The target is a metal resistance protein from Pseudomonadota, and the sequence used here may be a single domain of it. The site is a mostly helical surface, with nonpolar side chains flanked by charged ones. The starting design, an 89-residue minibinder, meets it with its second and third helices.

Target sequence: MPTTALHVSHDAVVKRLKRAHGHLQNVITMLSEDRACLDVAQQLHAVERAIAAAKKQLIHDHIDHCLDHAPGTPAASSRRALGEFKAITKYL

Starting binder: VSEEEKEGLSPEELAAVEMEELAASNLRLHFRAHRMYLRMVRSGKYSPEDVEAVRLGAAIAFTLFLQLAADPEQAERIYREVAAEMARQ

Predicted complex (target, then binder):
Amino acid sequence: MPTTALHVSHDAVVKRLKRAHGHLQNVITMLSEDRACLDVAQQLHAVERAIAAAKKQLIHDHIDHCLDHAPGTPAASSRRALGEFKAITKYL
Amino acid sequence: VSEEEKEGLSPEELAAVEMEELAASNLRLHFRAHRMYLRMVRSGKYSPEDVEAVRLGAAIAFTLFLQLAADPEQAERIYREVAAEMARQ
Repeated sequence: MPTTALHVSHDAVVKRLKRAHGHLQNVITMLSEDRACLDVAQQLHAVERAIAAAKKQLIHDHIDHCLDHAPGTPAASSRRALGEFKAITKYL
Repeated sequence: VSEEEKEGLSPEELAAVEMEELAASNLRLHFRAHRMYLRMVRSGKYSPEDVEAVRLGAAIAFTLFLQLAADPEQAERIYREVAAEMARQ
């Protein structure tokens, strides 16, 4: 309850990261087995995309949370949100 | 795609389905943020910083939607479906 009132739930982000982590471990195993470079590259590319999706889920969830609390938000909190959104564009 | 249907997918198929779902979720977020922006502007009650934060949030959500869609055809399909869904709200 207190955590829900104060920050964004990360369940979907964590699920995506855990899946990407397991996939990355498989790629490391493929390298130890001397698998073909193209096979490794394809799987590593898939891991890279999965991590990017987790990042995008995180940004999505943060914006969603901010919109749920925008009405009635103190002016200082609004200035903080604007600054965060501007800074987030570097990571898109 | 239901959680039961996802259990039958290959890893590649599951990734594609979940990226499409996230793309659609970002587009819904874009529409919600844009509507909030319009309401805030119309009311005249909000600081310029509040209005700009919501406007930027809507823009970011739309950008994420475009990045997550697999190709322009999928993006257009998602847009049509979500726009129709949001119009009924």

All structures and binding changes described here are predictions from a computational model, not experimental observations. Every mutation is in the binder, and each mutant is compared with the reference, the best design so far.

## Mutant 1

With leucine 22 to phenylalanine, asparagine 26 to glutamine and glutamate 49 to aspartate, predicted binding is much weaker. Phe22 keeps the leucine's neighbors and adds target Ala53, while Asp49 trades target Leu82 for a salt bridge to Arg79. However, binder Glu18 and Ser25 lose their hydrogen bonds to target Arg16 and His60. The larger side chains at 22 and 26 may displace the second helix.

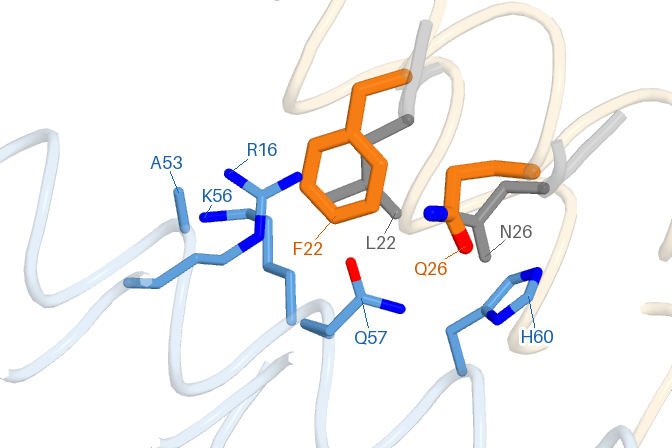
Leucine 22 to phenylalanine and asparagine 26 to glutamine near target Arg16, Lys56, Gln57 and His60, with old side chains gray, new ones orange and target residues blue. In every panel, a dashed line is a polar contact in that particular model; the text goes by what most predictions agree on, which may be fewer bonds.

## Mutant 2

Glutamate 52 to proline with leucine 64 to tyrosine is expected to reduce affinity sharply. Tyr64 keeps the same partners, but Pro52 gives up target Leu82, and binder Asp50 loses its hydrogen bond to target Ser78. Proline lacks the amide hydrogen a helix needs, so it may distort the third helix, although the tyrosine could share the blame.

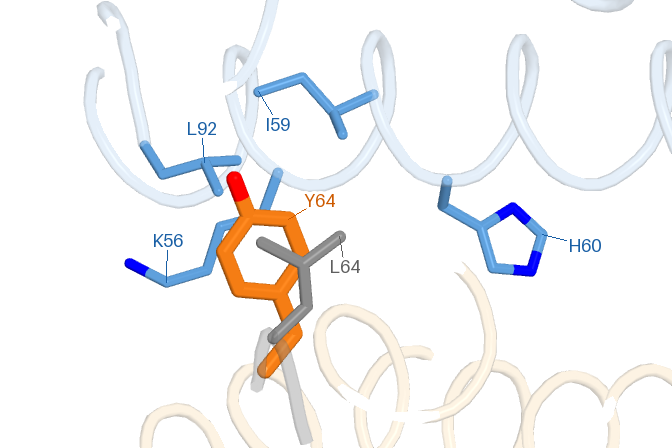
Leucine 64 to tyrosine, with target Lys56, Ile59, His60 and Leu92.

## Mutant 3

Changing glutamate 12 to leucine, leucine 14 to glycine and asparagine 26 to glutamine is computed to be strongly unfavorable. Position 12 stays clear of the target, and Gly14 drops a faint contact with target Arg19. Gln26 gains a hydrogen bond to the backbone of target Lys56, but binder Glu18 loses its own to target Arg16. Glycine's flexibility may also loosen the helix.

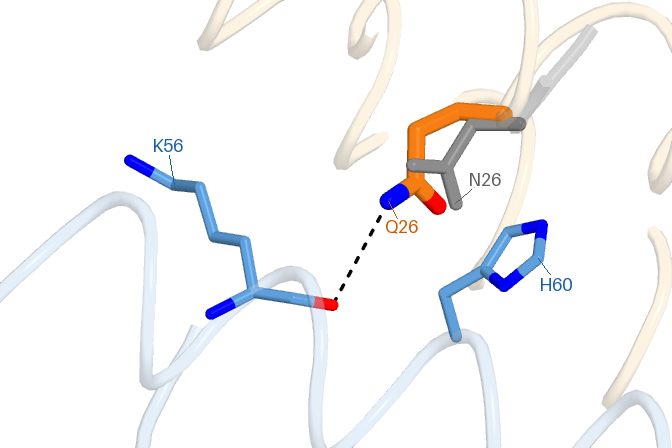
Asparagine 26 to glutamine, with target Lys56 and His60.

## Mutant 4

Leucine 29 to histidine is predicted to bind far worse. The leucine lies among target His60, Ile63, Asp64 and Leu67, and without it the model cannot place the binder reliably. A polar ring is probably a poor match for the nonpolar Ile63 and Leu67.

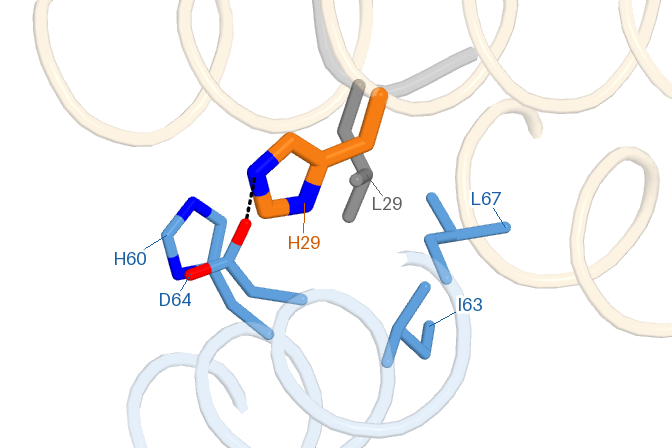
Leucine 29 to histidine, with target His60, Ile63, Asp64 and Leu67.

## Mutant 5

After leucine 22 to threonine, asparagine 26 to tyrosine and leucine 29 to serine, predicted affinity decreases steeply. The binding geometry becomes uncertain, so new contacts cannot be assigned. Replacing both leucines with small polar residues presumably strips away much of the second helix's hydrophobic grip.

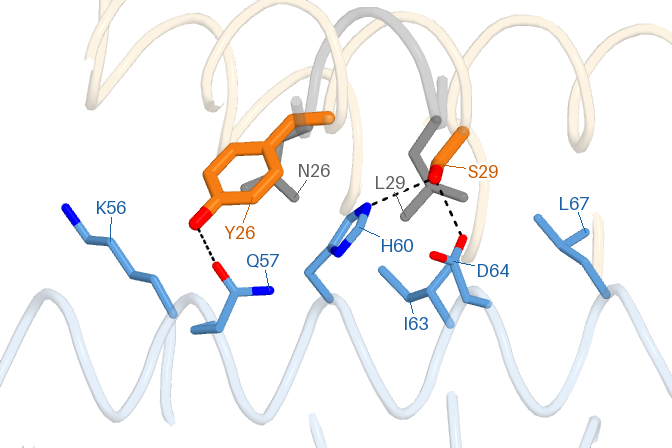
Leucine 29 to serine and asparagine 26 to tyrosine, with target Lys56, Gln57, His60, Ile63, Asp64 and Leu67.

## Mutant 6

Combining glutamate 12 to serine, arginine 32 to valine and isoleucine 60 to phenylalanine makes predicted binding much weaker. No dependable arrangement of the complex emerges. Valine cannot reproduce the arginine's salt bridges to target Asp64 and Asp68, and phenylalanine may crowd the pocket lined by target Ile63, Phe85, Thr89 and Leu92.

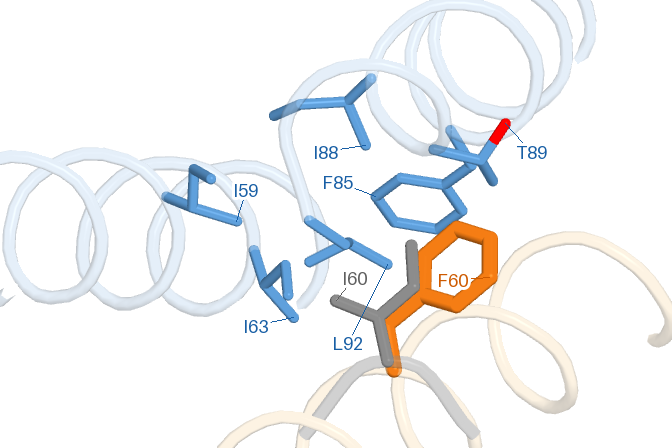
Isoleucine 60 to phenylalanine, with target Ile63, Phe85, Thr89 and Leu92.

## Mutant 7

Glutamate 52 to tryptophan is computed to be highly unfavorable. The tryptophan rests against target Leu82 as the glutamate does, and the only contact lost is between binder Val54 and target Leu67. The contacts do not account for so large a drop.

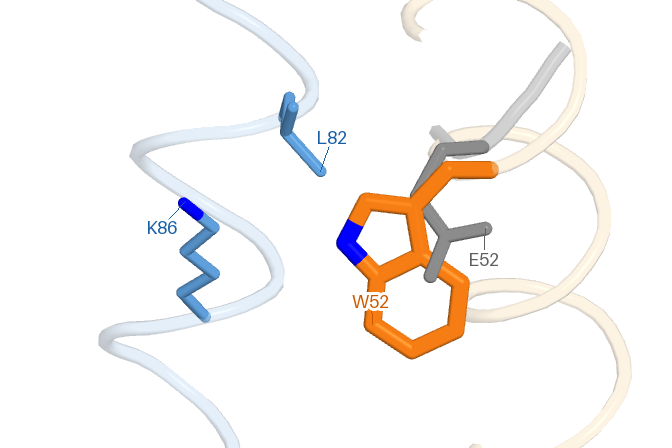
Glutamate 52 to tryptophan, with target Leu82 and Lys86.

## Mutant 8

Glutamate 18 to lysine, leucine 29 to arginine and arginine 32 to leucine together are expected to reduce affinity greatly. The model settles on no trustworthy complex. Each change plausibly hurts: Lys18 brings positive charge toward target Arg16 and Arg19, Arg29 puts a charge by nonpolar target Ile63, and Leu32 cannot pair with the target's aspartates.

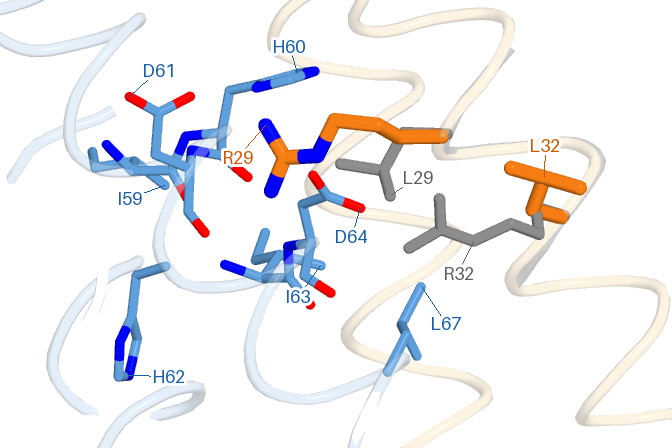
Leucine 29 to arginine and arginine 32 to leucine, laid onto the reference's pose near target His60, Ile63, Asp64 and Leu67.

## Mutant 9

With glutamate 49 to asparagine and leucine 64 to tyrosine, the design is predicted to bind worse. Tyr64 again retains target Lys56, Ile59 and Leu92. Binder residues 49, 52 and 53 all let go of target Leu82, and binder Asp50 loses target Ser78, suggesting that this end of the third helix shifts.

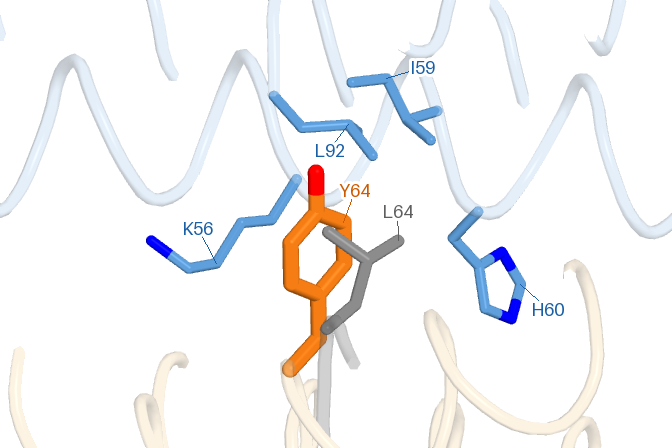
Leucine 64 to tyrosine, with target Lys56, Ile59, His60 and Leu92.

## Mutant 10

Glutamate 18 to aspartate, tyrosine 46 to phenylalanine and leucine 68 to isoleucine leave predicted affinity about unchanged. Asp18 forms its salt bridge with target Arg16 instead of Arg19, Phe46 sits closer to target Pro71, and Ile68 stays against target Lys56. Some packing by binder Leu22 and Ser25 is lost, but these conservative swaps seem tolerated as a set. The reference stays.

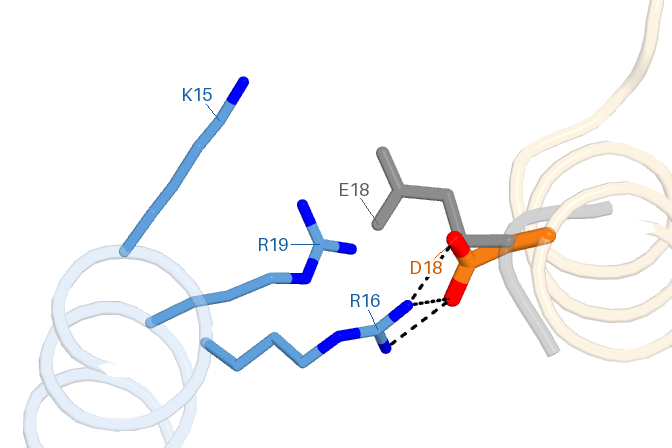
Glutamate 18 to aspartate, with target Lys15, Arg16 and Arg19.

## Mutant 11

Glutamine 67 to glutamate is computed to be roughly neutral and is not kept. A hydrogen bond to target Lys56 becomes a salt bridge. The added attraction may be offset by the cost of drawing water away from a charged group.

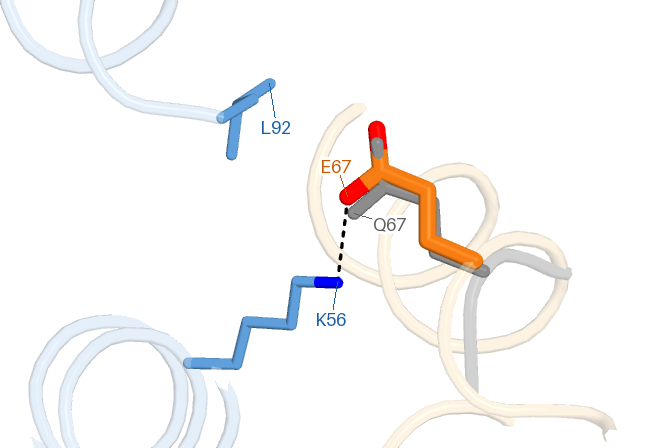
Glutamine 67 to glutamate, with target Lys56 and Leu92.

## Mutant 12

For leucine 56 to lysine, predicted binding is far weaker. The leucine lies against target Phe85 and Lys86, whereas the lysine keeps only Phe85. Binder Val54 also loses target Leu67. A positive charge likely suits neither the aromatic surface nor the like-charged lysine beside it.

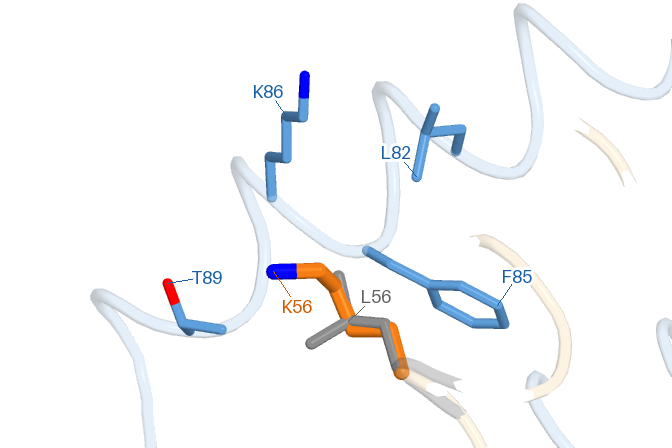
Leucine 56 to lysine, with target Leu82, Phe85, Lys86 and Thr89.

## Mutant 13

When glutamate 49 to glutamine accompanies isoleucine 60 to valine, predicted affinity decreases. Gln49 only grazes target Arg79 and Leu82. Valine, a carbon shorter than isoleucine, still reaches target Ile63 and Leu92 but not Phe85 or Thr89. An underfilled pocket is a plausible cause, though the lost charge at 49 may contribute.

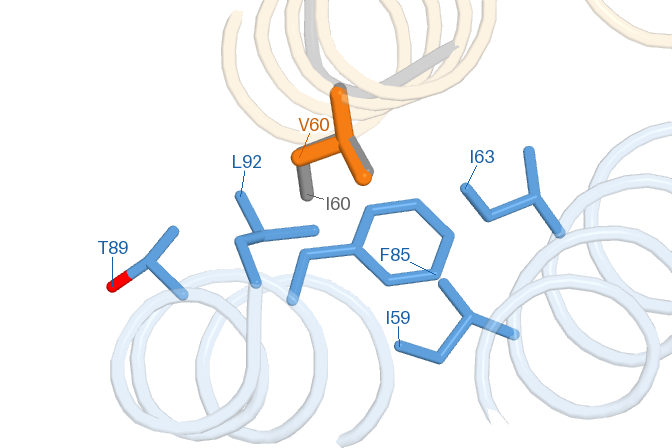
Isoleucine 60 to valine, with target Ile63, Phe85, Thr89 and Leu92.

## Mutant 14

Methionine 19 to aspartate is expected to enhance affinity. The methionine's packing against target Arg49 and Ala53 gives way to a salt bridge with target Arg16. Binder Leu14 and Leu22 also pick up target Arg19 and His60, respectively. This arginine-rich edge appears to prefer an acid to a nonpolar chain, and the mutant becomes the reference.

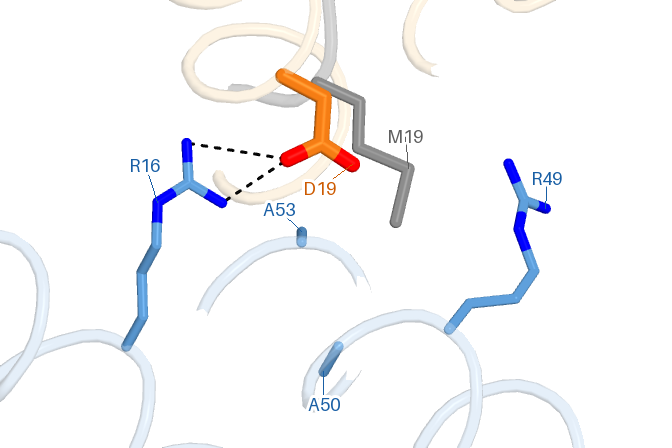
Methionine 19 to aspartate, with target Arg16, Arg49 and Ala53.

## Mutant 15

Leucine 22 to tyrosine paired with leucine 64 to alanine is predicted to bind much worse. Where the binder sits is no longer clear. The two leucines flank target Lys56 in the reference. Tyrosine may be too bulky at 22, while alanine is probably too short to reach target Ile59 and Leu92.

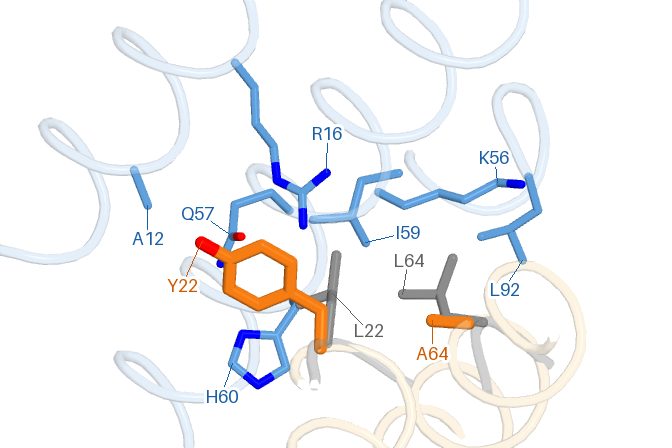
Leucine 22 to tyrosine and leucine 64 to alanine, laid onto the reference's pose near target Lys56, Gln57, Ile59, His60 and Leu92.

## Mutant 16

With arginine 32 to lysine and alanine 53 to leucine, predicted binding is stronger. Lys32 preserves the salt bridges to target Asp64 and Asp68, though not the backbone hydrogen bond. Where the alanine meets only target Leu82, the leucine also reaches Pro71, Ala81 and Phe85. Binder Tyr46 and Asp50 now engage target Gly72, and binder Glu52 pairs with target Lys86.

Filling nonpolar space at 53 is the likelier source of the gain, but neither mutation is tested alone. Both pass into the reference.

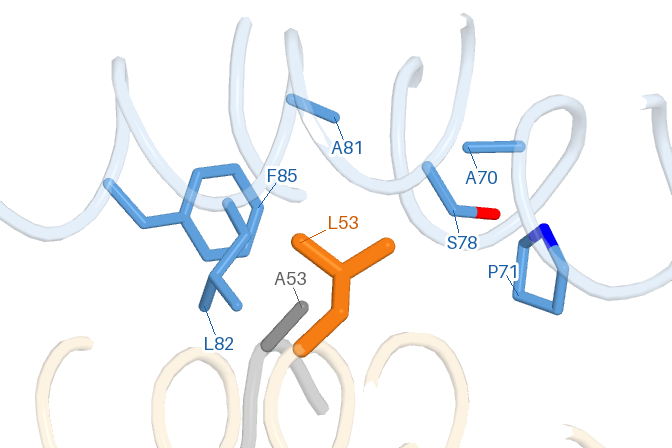
Alanine 53 to leucine, with target Pro71, Ala81, Leu82 and Phe85.

## Mutant 17

Aspartate 50 to asparagine is predicted to bind about as well as the reference. The amide keeps hydrogen bonds to target Gly72 and Ser78 and adds one to the backbone of Ala70. Losses elsewhere, including the salt bridge from binder Glu52 to target Lys86, may cancel the benefit. The mutation is not adopted here.

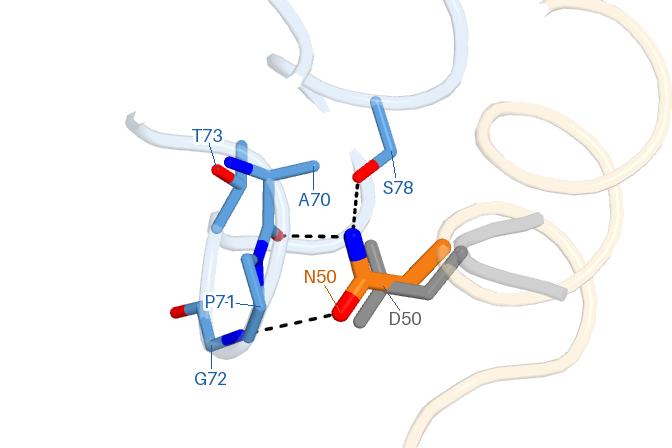
Aspartate 50 to asparagine, with target Ala70, Pro71, Gly72 and Ser78.

## Mutant 18

Leucine 22 to threonine with isoleucine 60 to asparagine is computed to be very unfavorable. The model finds no convincing way to seat the binder. Each helix loses a hydrophobic anchor, and asparagine would likely struggle to find hydrogen-bond partners among target Ile63, Phe85 and Leu92.

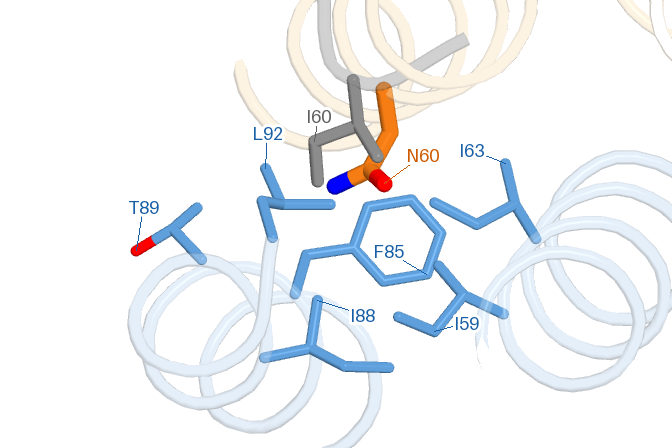
Isoleucine 60 to asparagine, laid onto the reference's pose near target Ile63, Phe85, Thr89 and Leu92.

## Mutant 19

With asparagine 26 to serine, alanine 33 to asparagine and aspartate 50 to asparagine, predicted affinity increases. Ser26 mostly withdraws from target His60, Asn33 makes fuller contact with target Leu67, and Asn50 hydrogen-bonds to target Ala70, Gly72 and Ser78. Binder Glu49 gains a salt bridge to target Arg79, while binder Lys32 loses the one to target Asp64.

Since Asn50 alone is about neutral, the gain probably involves position 26, position 33 or the combination. All three mutations are kept.

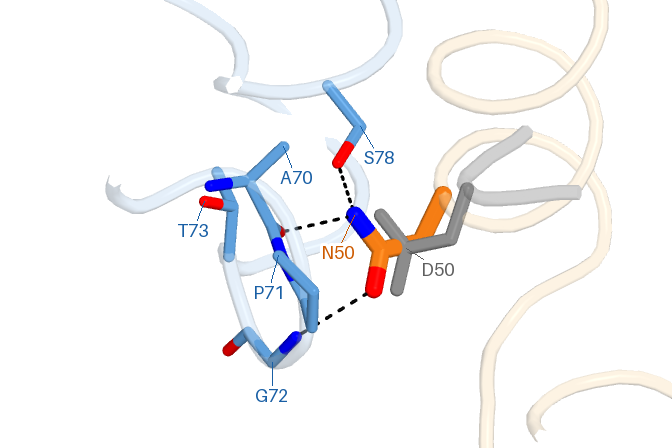
Aspartate 50 to asparagine, with target Ala70, Pro71, Gly72 and Ser78.

## The resulting design

Mutant 19 is the best design overall, with a confidently modelled interface and much stronger predicted binding than the start. It carries Asp19, Ser26, Lys32, Asn33, Asn50 and Leu53.

Final binder: VSEEEKEGLSPEELAAVEDEELAASSLRLHFKNHRMYLRMVRSGKYSPENVELVRLGAAIAFTLFLQLAADPEQAERIYREVAAEMARQ

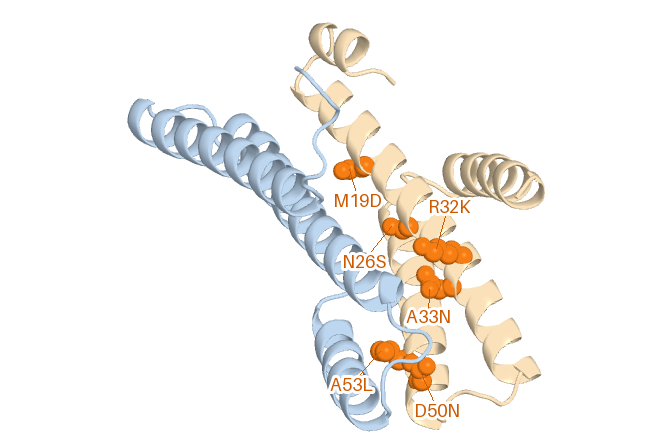
The whole final complex, with the target pale blue, the binder pale orange and side chains that differ from the start as orange spheres.

The predictions favor a core of medium-sized aliphatic side chains. Binder Leu29 covers target Ile63, binder Leu53 and Leu56 cover target Leu82 and Phe85, and binder Ile60 fills the pocket between target Ile63, Phe85 and Leu92. Binder Leu22 and Leu64 flank target Lys56. Single mutations support leucine at 29 and 56, while the evidence for the others comes from combinations.

Around that core, the predictions favor complementary charge: acids at binder positions 18 and 19 for target Arg16 and Arg19, a base at 32 for target Asp68, and probably glutamate at 49 for target Arg79. Aspartate or asparagine at binder position 50 can hydrogen-bond to target Gly72 and Ser78, and position 67 accepts glutamine or glutamate.

The changes to avoid, on these predictions, are polar or charged residues in the core, shrinking binder positions 60 or 64, and aromatic rings at 22, 60 or 64. Tryptophan at 52 also fares poorly, as do the mutants that put proline or glycine into a binding helix.